# Side-chain edits in a minibinder against GreA

The target is transcription elongation factor GreA from Actinomycetota.

Target sequence: MTDPENLISKDTYDRLVTEVEDLEGRGRSDIAAQIKTAREWGDLKENAEYHAAKDAQGMLERKIHLLRERIDTAEIAAEGKADGRVGFGSVVKVRDESSGKEQEYELVSSPDQDLSNGKLSFESPVAQALSGRGEGDTAEVRLPNGTTRRFEVLSIA

Starting binder sequence: SQEEKDAEQVEKNRQALQRMADLVKLFIMIGLTREQPKAILVRILKARGLKEDDAKVIAEGILEAVKLDEKEEEEKIAELAKLMLERLKAQ

Modelled complex:
């Protein structure tokens, strides 16, 4: 599904895969060893260690499931700087042609938007108009209030 | 001898406390908060006969031990194993 909420960076995707593989390997192995040892040491009905290990096993499997669902639905954003063009994850400096004012935006997923820190949703009208532009290009942005602004792309990182 | 019996019990305590430390490491891997692992350890230690105050002391010791490198962790667990025997004898 190409849902914008599933758009993540390659770095984030790689971290999720590494985490889930560690849980599936080392995590499952360690939990299994814990349960086996707890069973060998006493009456399972009254064995607090066994019950704690079984609880941890359930929590482990739930976390693996959630991570796998996140990975399975993820869409990896292409880095804009790979081809010299604005894209998801780009840090873009622009100049407003009317004011001459320069601003720097980091293009992030919508949940991470933070305009006071220059983090602009990739879904926003400004980011969409900038998307695909190279250094030196001009983009016209039609704002929600109906006005149009023009920005020159100064740099892309 | 009593010295041999005490050494055997300290070793049993050490093995149990090491299993508890390993369990804490799994809880951390899963992302549980610090207070949840502590409560679980206290319950396990009380089930092994410790009074609540002593169980809390040993549980805190285990939580600190898992932050140490492997050699220091082993040394701390060995200390807690001896403490556990002393506290059980005092009850």
């Amino acid at each position: 599904m190409t849902d914008p909420e599933n758009l993540i960076s390659k770095d984030t995707y790689d971290r999720l895969v590494t985490e889930v593989e560690d849980l599936e390997g080392r995590g499952r192995s360690d939990i299994a060893a814990q349960i086996k040892t707890a069973r060998e040491w006493g009456d399972l009905k009254e064995n607090a260690e066994y019950h704690a290990a079984k609880d941890a096993q359930g929590m482990l499997e739930r976390k693996i499931h959630l991570l796998r669902e996140r990975i399975d639905t993820a869409e990896i954003a292409a880095e804009g700087k790979a081809d010299g063009r604005v894209g998801f994850g780009s840090v873009v400096k622009v100049r407003d042609e009317s004011s001459g004012k320069e601003q720097e935006y980091e293009l992030v997923s919508s949940p991470d938007q933070d305009l006071s820190n220059g983090k602009l949703s990739f879904e926003s009208p400004v980011a969409q108009a900038l998307s695909g532009r190279g250094e030196g290009d001009t983009a016209e942005v039609r704002l929600p209030n109906g006005t149009t602004r023009r920005f020159e792309v100064l740099s892309i990182a | 001898s009593q010295e041999e019996k005490d050494a055997e019990q300290v070793e049993k305590n050490r093995q149990a406390l090491q299993r508890m430390a390993d369990l804490v490491k799994l809880f951390i891997m899963i992302g549980l908060t610090r207070e949840q692992p502590k409560a679980i350890l206290v319950r396990i230690l009380k089930a092994r006969g410790l009074k609540e105050d002593d169980a809390k002391v040993i549980a805190e010791g285990i939580l600190e031990a898992v932050k140490l490198d492997e050699k220091e962790e082993e040394e701390k667990i060995a200390e807690l194993a001896k403490l556990m025997l002393e506290r059980l004898k005092a009850q």

All structures and outcomes here are model predictions, and none is an experimental result.

## The binder's first two helices and their connecting loop

The first variant combines Leu26Met, Gly31Ser and Ile44Val. The predicted outcome is a large loss of affinity. In the starting binder, Leu26 on helix 1 rests against target Asp30 and Ile31, loop residue Gly31 grazes target Lys63, and Ile44 on helix 2 meets target Ala48 and Glu49. The variant cannot be placed reliably, so no single edit can be blamed.

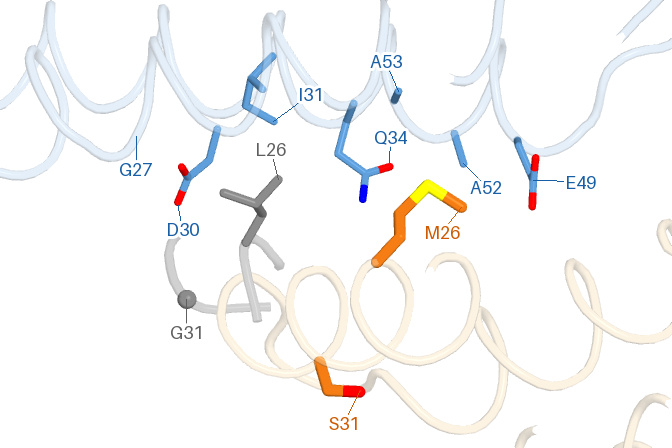
Leu26Met and Gly31Ser are overlaid on the earlier pose, with old side chains gray, new ones orange and target residues, including Asp30 and Ile31, blue. Only one of the repeated predictions is pictured each time, with dashes for its possible hydrogen bonds; the text follows the consensus of the predictions, so the two can differ.

Arg19Met, Leu23Glu and Phe27Val are evaluated together, and the prediction is strongly unfavorable. On helix 1, Arg19 normally forms a salt bridge with target Glu49, lies against target Thr37 and Trp41, and makes a backbone hydrogen bond to target Gln34. Binder Leu23 and Phe27 cover target Gln34 and Ala56, respectively. No dependable pose emerges. Losing a positive charge and adding a negative one near acidic target residues may contribute.

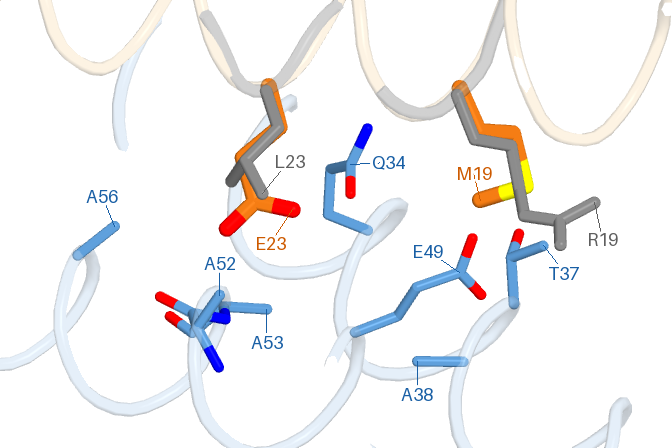
Arg19Met and Leu23Glu are overlaid on the earlier pose near target Gln34, Thr37 and Glu49.

Ile44Met likely makes a looser binder than the running best, which is still the starting design. Methionine keeps isoleucine's contacts with target Ala48 and Glu49 and also reaches Ala52, so the contacts alone do not explain the loss. Its more flexible chain may cost more to hold in place.

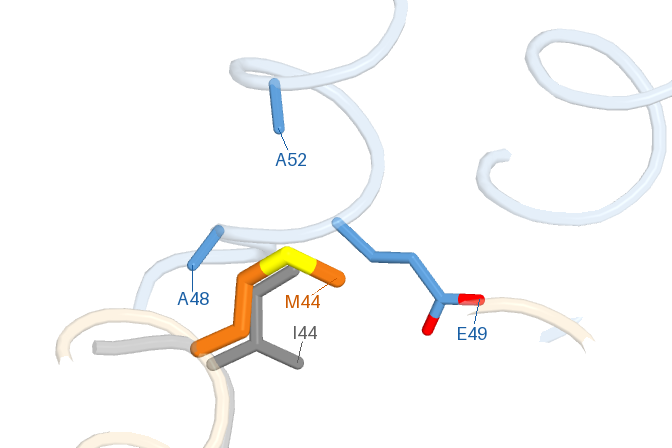
Ile44Met is shown with target Ala48, Glu49 and Ala52.

The combination of Arg19Leu, Leu23Asp and Leu32Phe is predicted to be very unfavorable for binding, and its position on the target is uncertain. It removes the charge paired with target Glu49, puts a carboxylate where leucine meets target Gln34, and enlarges the loop side chain resting on target Met59. Any of these could hurt, as could aspartate's low helix propensity.

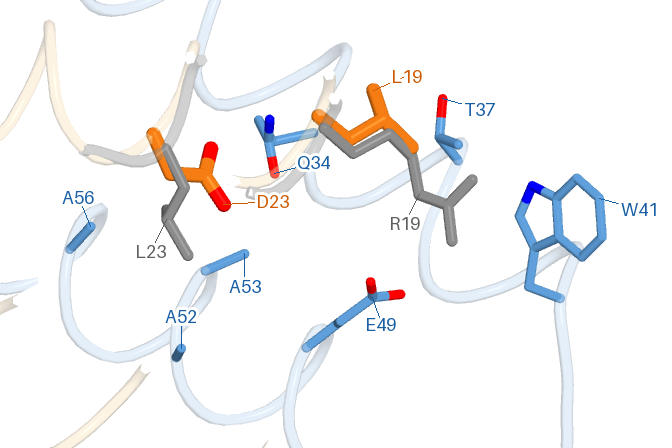
Leu23Asp and Arg19Leu are superimposed on the earlier pose beside target Gln34, Trp41 and Glu49.

For Leu26Pro, the predicted outcome is a large loss of affinity. Leucine's packing against target Asp30 and Ile31 gives way to a complex that cannot be modelled with confidence. Proline lacks the amide hydrogen needed for helical hydrogen bonding, so it plausibly distorts helix 1 as well as shrinking the contact surface.

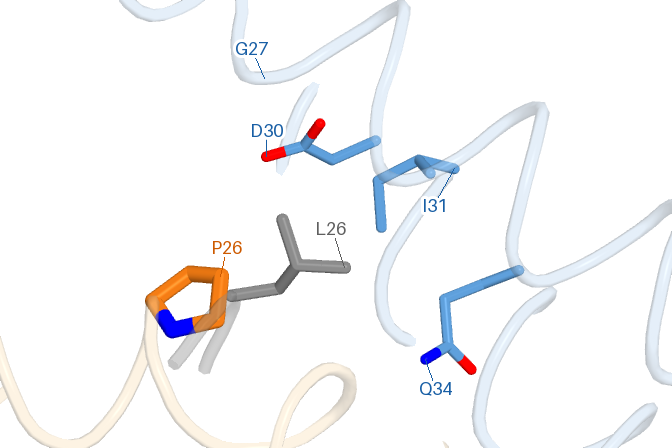
Leu26Pro is overlaid on the earlier pose near target Gly27, Asp30, Ile31 and Gln34.

Asp22Gly, Phe27Tyr and Ile44Leu are evaluated as a set, and the predicted effect on binding is favorable. Binder position 22 only brushes target Gln34 before and after, and Tyr27 sits on target Ala56 just as phenylalanine does. Leu44 keeps target Ala48 and Glu49 and adds Ala52.

That extra contact is not a sufficient explanation, since Met44 makes it too. Leucine's shape may fit better, or removing the binder's Asp22 may ease repulsion from acidic target residues, but the effects cannot be separated. All three edits carry forward into the new running best.

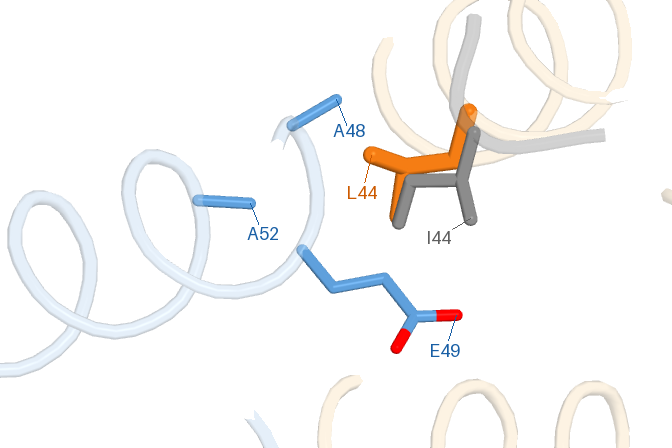
Ile44Leu is shown beside target Ala48, Glu49 and Ala52.

Together, Ala16Phe, Arg19Thr and Leu44Ala likely make a much looser binder. On helix 1, Phe16 turns a glancing contact with target Glu49 into packing against both Glu49 and Trp41. Binder Met20 and Tyr27 also pick up target Glu49 and Met59, respectively. However, Thr19 keeps only the backbone hydrogen bond to target Gln34, and Ala44 hardly reaches target Ala48. Lost packing on helix 2 is one possible cause, and the added contacts do not rescue the variant.

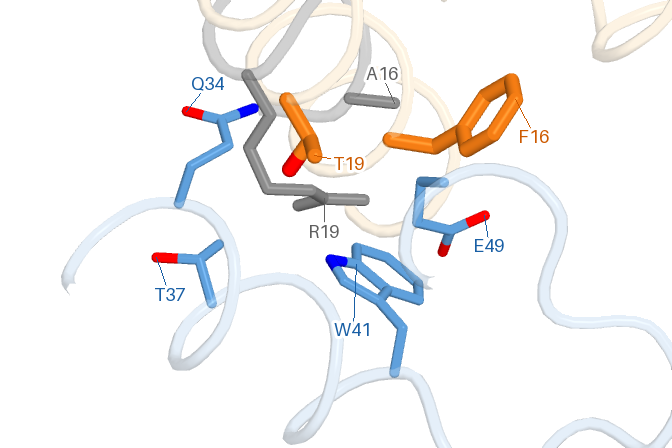
Arg19Thr and Ala16Phe appear with target Gln34, Thr37, Trp41 and Glu49.

## Around the end of helix 1

The set Ile30Tyr, Leu32Pro and Leu44Lys is predicted to be highly unfavorable for binding. In the running best, Ile30 nestles against target Met59 and Leu60 and makes a backbone hydrogen bond to target Lys63, while Leu32 shares Met59. The variant has no trustworthy pose. A bulky ring and a constrained loop may disturb this hydrophobic patch, and lysine may replace Leu44's packing poorly despite the nearby target Glu49.

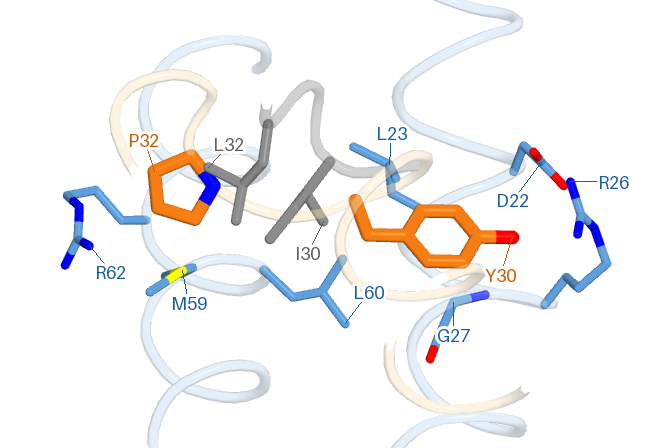
Ile30Tyr and Leu32Pro are superimposed on the earlier pose near target Leu23, Met59 and Leu60.

Next come Leu23His, Leu26Phe and Met29Val. The predicted outcome is a steep drop in affinity. The original side chains follow one target helix: binder Leu23 meets its Gln34, Leu26 spans its Asp30, Ile31 and Gln34, and Met29 lies along its Leu23, Arg26 and Gly27. The new arrangement is too uncertain to read, though changing polarity, bulk and reach at once could spoil the fit.

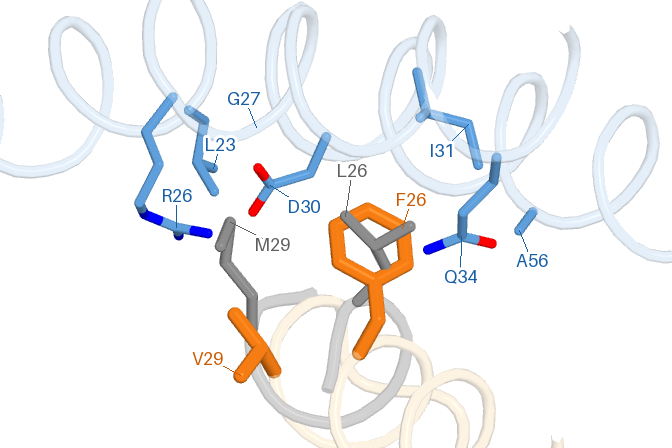
Leu26Phe and Met29Val are shown with target Leu23, Arg26, Asp30 and Ile31.

Leu26Ile is evaluated alone, and the computed call is favorable. Isoleucine stays on target Asp30 and Ile31 but gives up leucine's packing against Gln34, so the gain does not come from additional partners. The two side chains are the same size, which suggests that branching closer to the backbone suits this surface. Ile26 joins the running best.

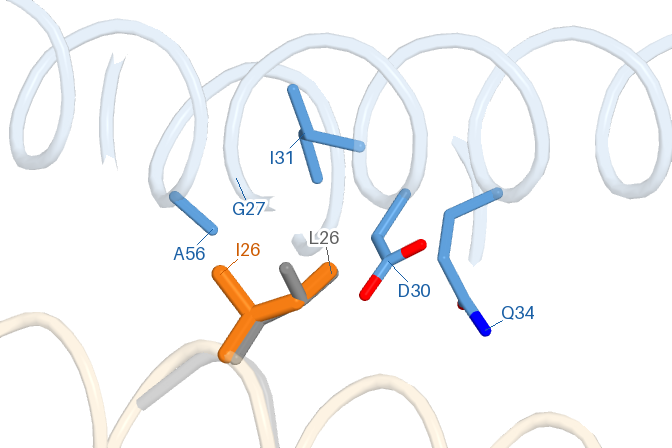
Leu26Ile appears beside target Asp30, Ile31 and Gln34.

Ile26Arg likely makes the binder far looser than the running best. A salt bridge to target Asp30 might seem attractive, but isoleucine's contacts with that residue and target Ile31 are replaced by no convincing binding mode. As with the leucine comparison, a close nonpolar fit appears to matter here.

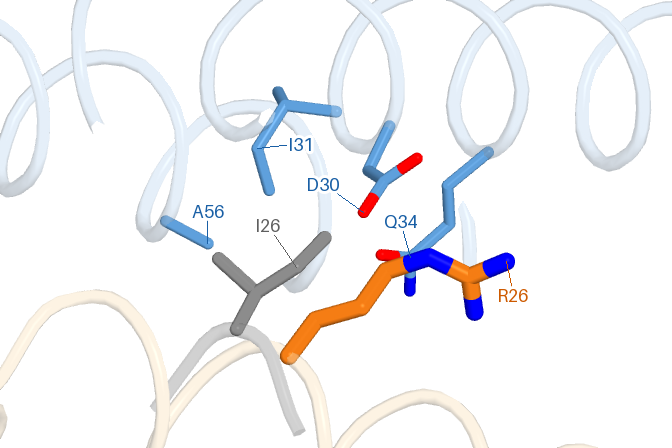
Ile26Arg is shown with target Asp30, Ile31, Gln34 and Ala56.

Combining Met29Tyr, Leu32Ser and Leu44Ile is predicted to be strongly unfavorable for binding. Tyr29 hydrogen-bonds to target Asp22 and Arg26 and still lies against target Leu23 and Arg26, but loses target Gly27. Ser32 lets go of target Met59, while Ile44 meets target Ala48 and Glu49, as Leu44 now does in the running best.

Elsewhere, binder Leu23 gains target Ala52, and Tyr27 bonds to that alanine's backbone and reaches target Met59. The new hydrogen bonds may repay little of the lost nonpolar packing, since polar groups must give up water to form them.

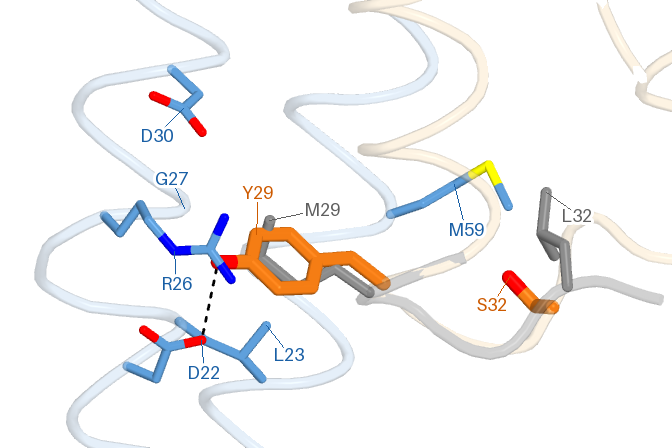
Met29Tyr and Leu32Ser appear with target Asp22, Leu23, Arg26 and Met59.

For Gly22Leu, Ile30Val and Leu32Ile, the predicted outcome is a large loss of affinity. Leu22 still only skims target Gln34, Ile32 retains target Met59, and Tyr27 gains contact with that methionine. Val30 stays on target Met59 and Leu60, but the backbone hydrogen bond to target Lys63 disappears. The helix end may sit differently, although such modest contact changes do not fully explain the result.

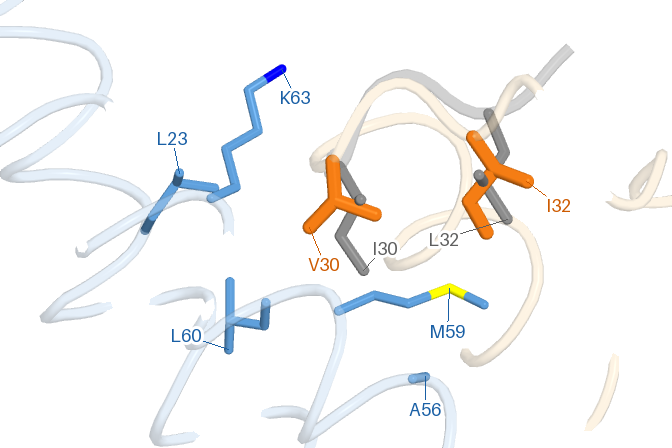
Ile30Val and Leu32Ile are shown near target Met59, Leu60 and Lys63.

## Earlier turns of helix 1, and the loop

Ala16Leu is evaluated next, and the predicted effect on binding is neutral. Alanine has no consistent target partner in the running best, and leucine only grazes target Glu49, while binder Leu44 loses its packing against that glutamate. Position 16 appears peripheral, and the edit is not kept.

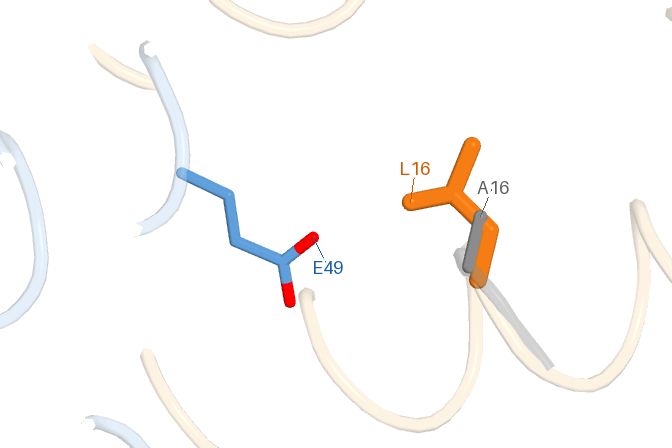
Ala16Leu is shown beside target Glu49.

Arg19Asn likely leaves the binder neither tighter nor looser. Asparagine preserves the backbone hydrogen bond to target Gln34 but loses the salt bridge to Glu49 and the packing against target Thr37, Trp41 and Glu49. Those interactions may barely repay the cost of ordering and desolvating arginine. This cautions against blaming the earlier combined losses on removal of Arg19 alone. The running best keeps arginine.

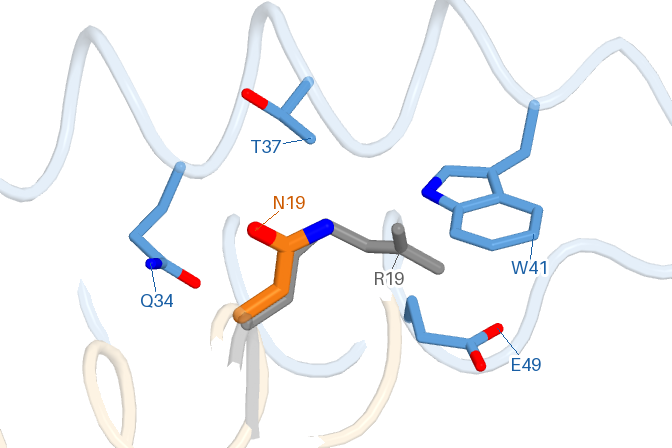
Arg19Asn appears with target Gln34, Thr37, Trp41 and Glu49.

The combination of Gln15Met, Met20Leu and Leu32Val is predicted to be neutral for binding. Binder position 15 loses a faint contact with target Trp41, position 20 gains one with target Glu49, and the shorter Val32 only brushes target Met59. Meanwhile, Ile26 picks up target Gln34 and Tyr27 picks up target Met59, which may compensate. None of these edits carries forward.

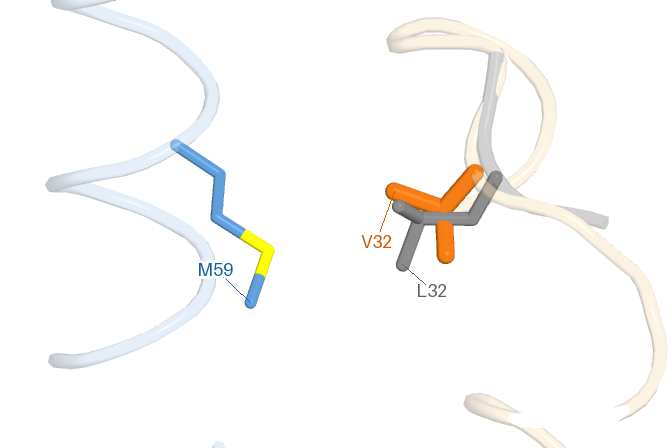
Leu32Val is shown beside target Met59.

## The whole interface

The best design overall carries Asp22Gly, Leu26Ile, Phe27Tyr and Ile44Leu. It is predicted to bind far better than the starting design, with a confidently modelled interface.

Final sequence: SQEEKDAEQVEKNRQALQRMAGLVKIYIMIGLTREQPKAILVRLLKARGLKEDDAKVIAEGILEAVKLDEKEEEEKIAELAKLMLERLKAQ

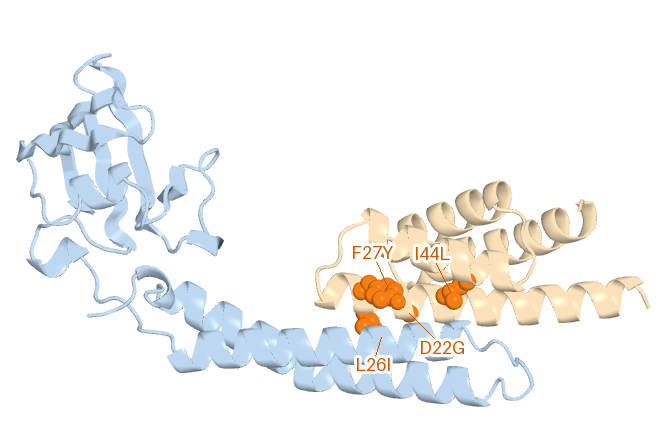
The final complex has the target in pale blue, the binder in pale orange and side chains that differ from the start as orange spheres.

The predictions favor closely fitting nonpolar side chains against the target's helices. The clearest case is binder position 26, over target Asp30 and Ile31, where isoleucine outperforms leucine. At position 44, facing target Ala48 and Glu49, isoleucine beats methionine, and the best design uses leucine, suggesting a preference for branched aliphatic residues.

Support for the other positions comes only from combined edits. The favored design has Met29 along target Leu23, Arg26 and Gly27, an aromatic residue at 27 over target Ala56, and Ile30 and Leu32 around target Met59, with Ile30's backbone bonded to target Lys63. Binder Arg19 and Arg48 both pair with target Glu49, but asparagine serves about as well at 19, and Arg48 is untested.

The predictions argue against proline or arginine at 26 and, less directly, against acidic residues at 23, serine or proline at 32, and alanine or lysine at 44. They favor preserving the fit of this hydrophobic surface over simply adding contacts.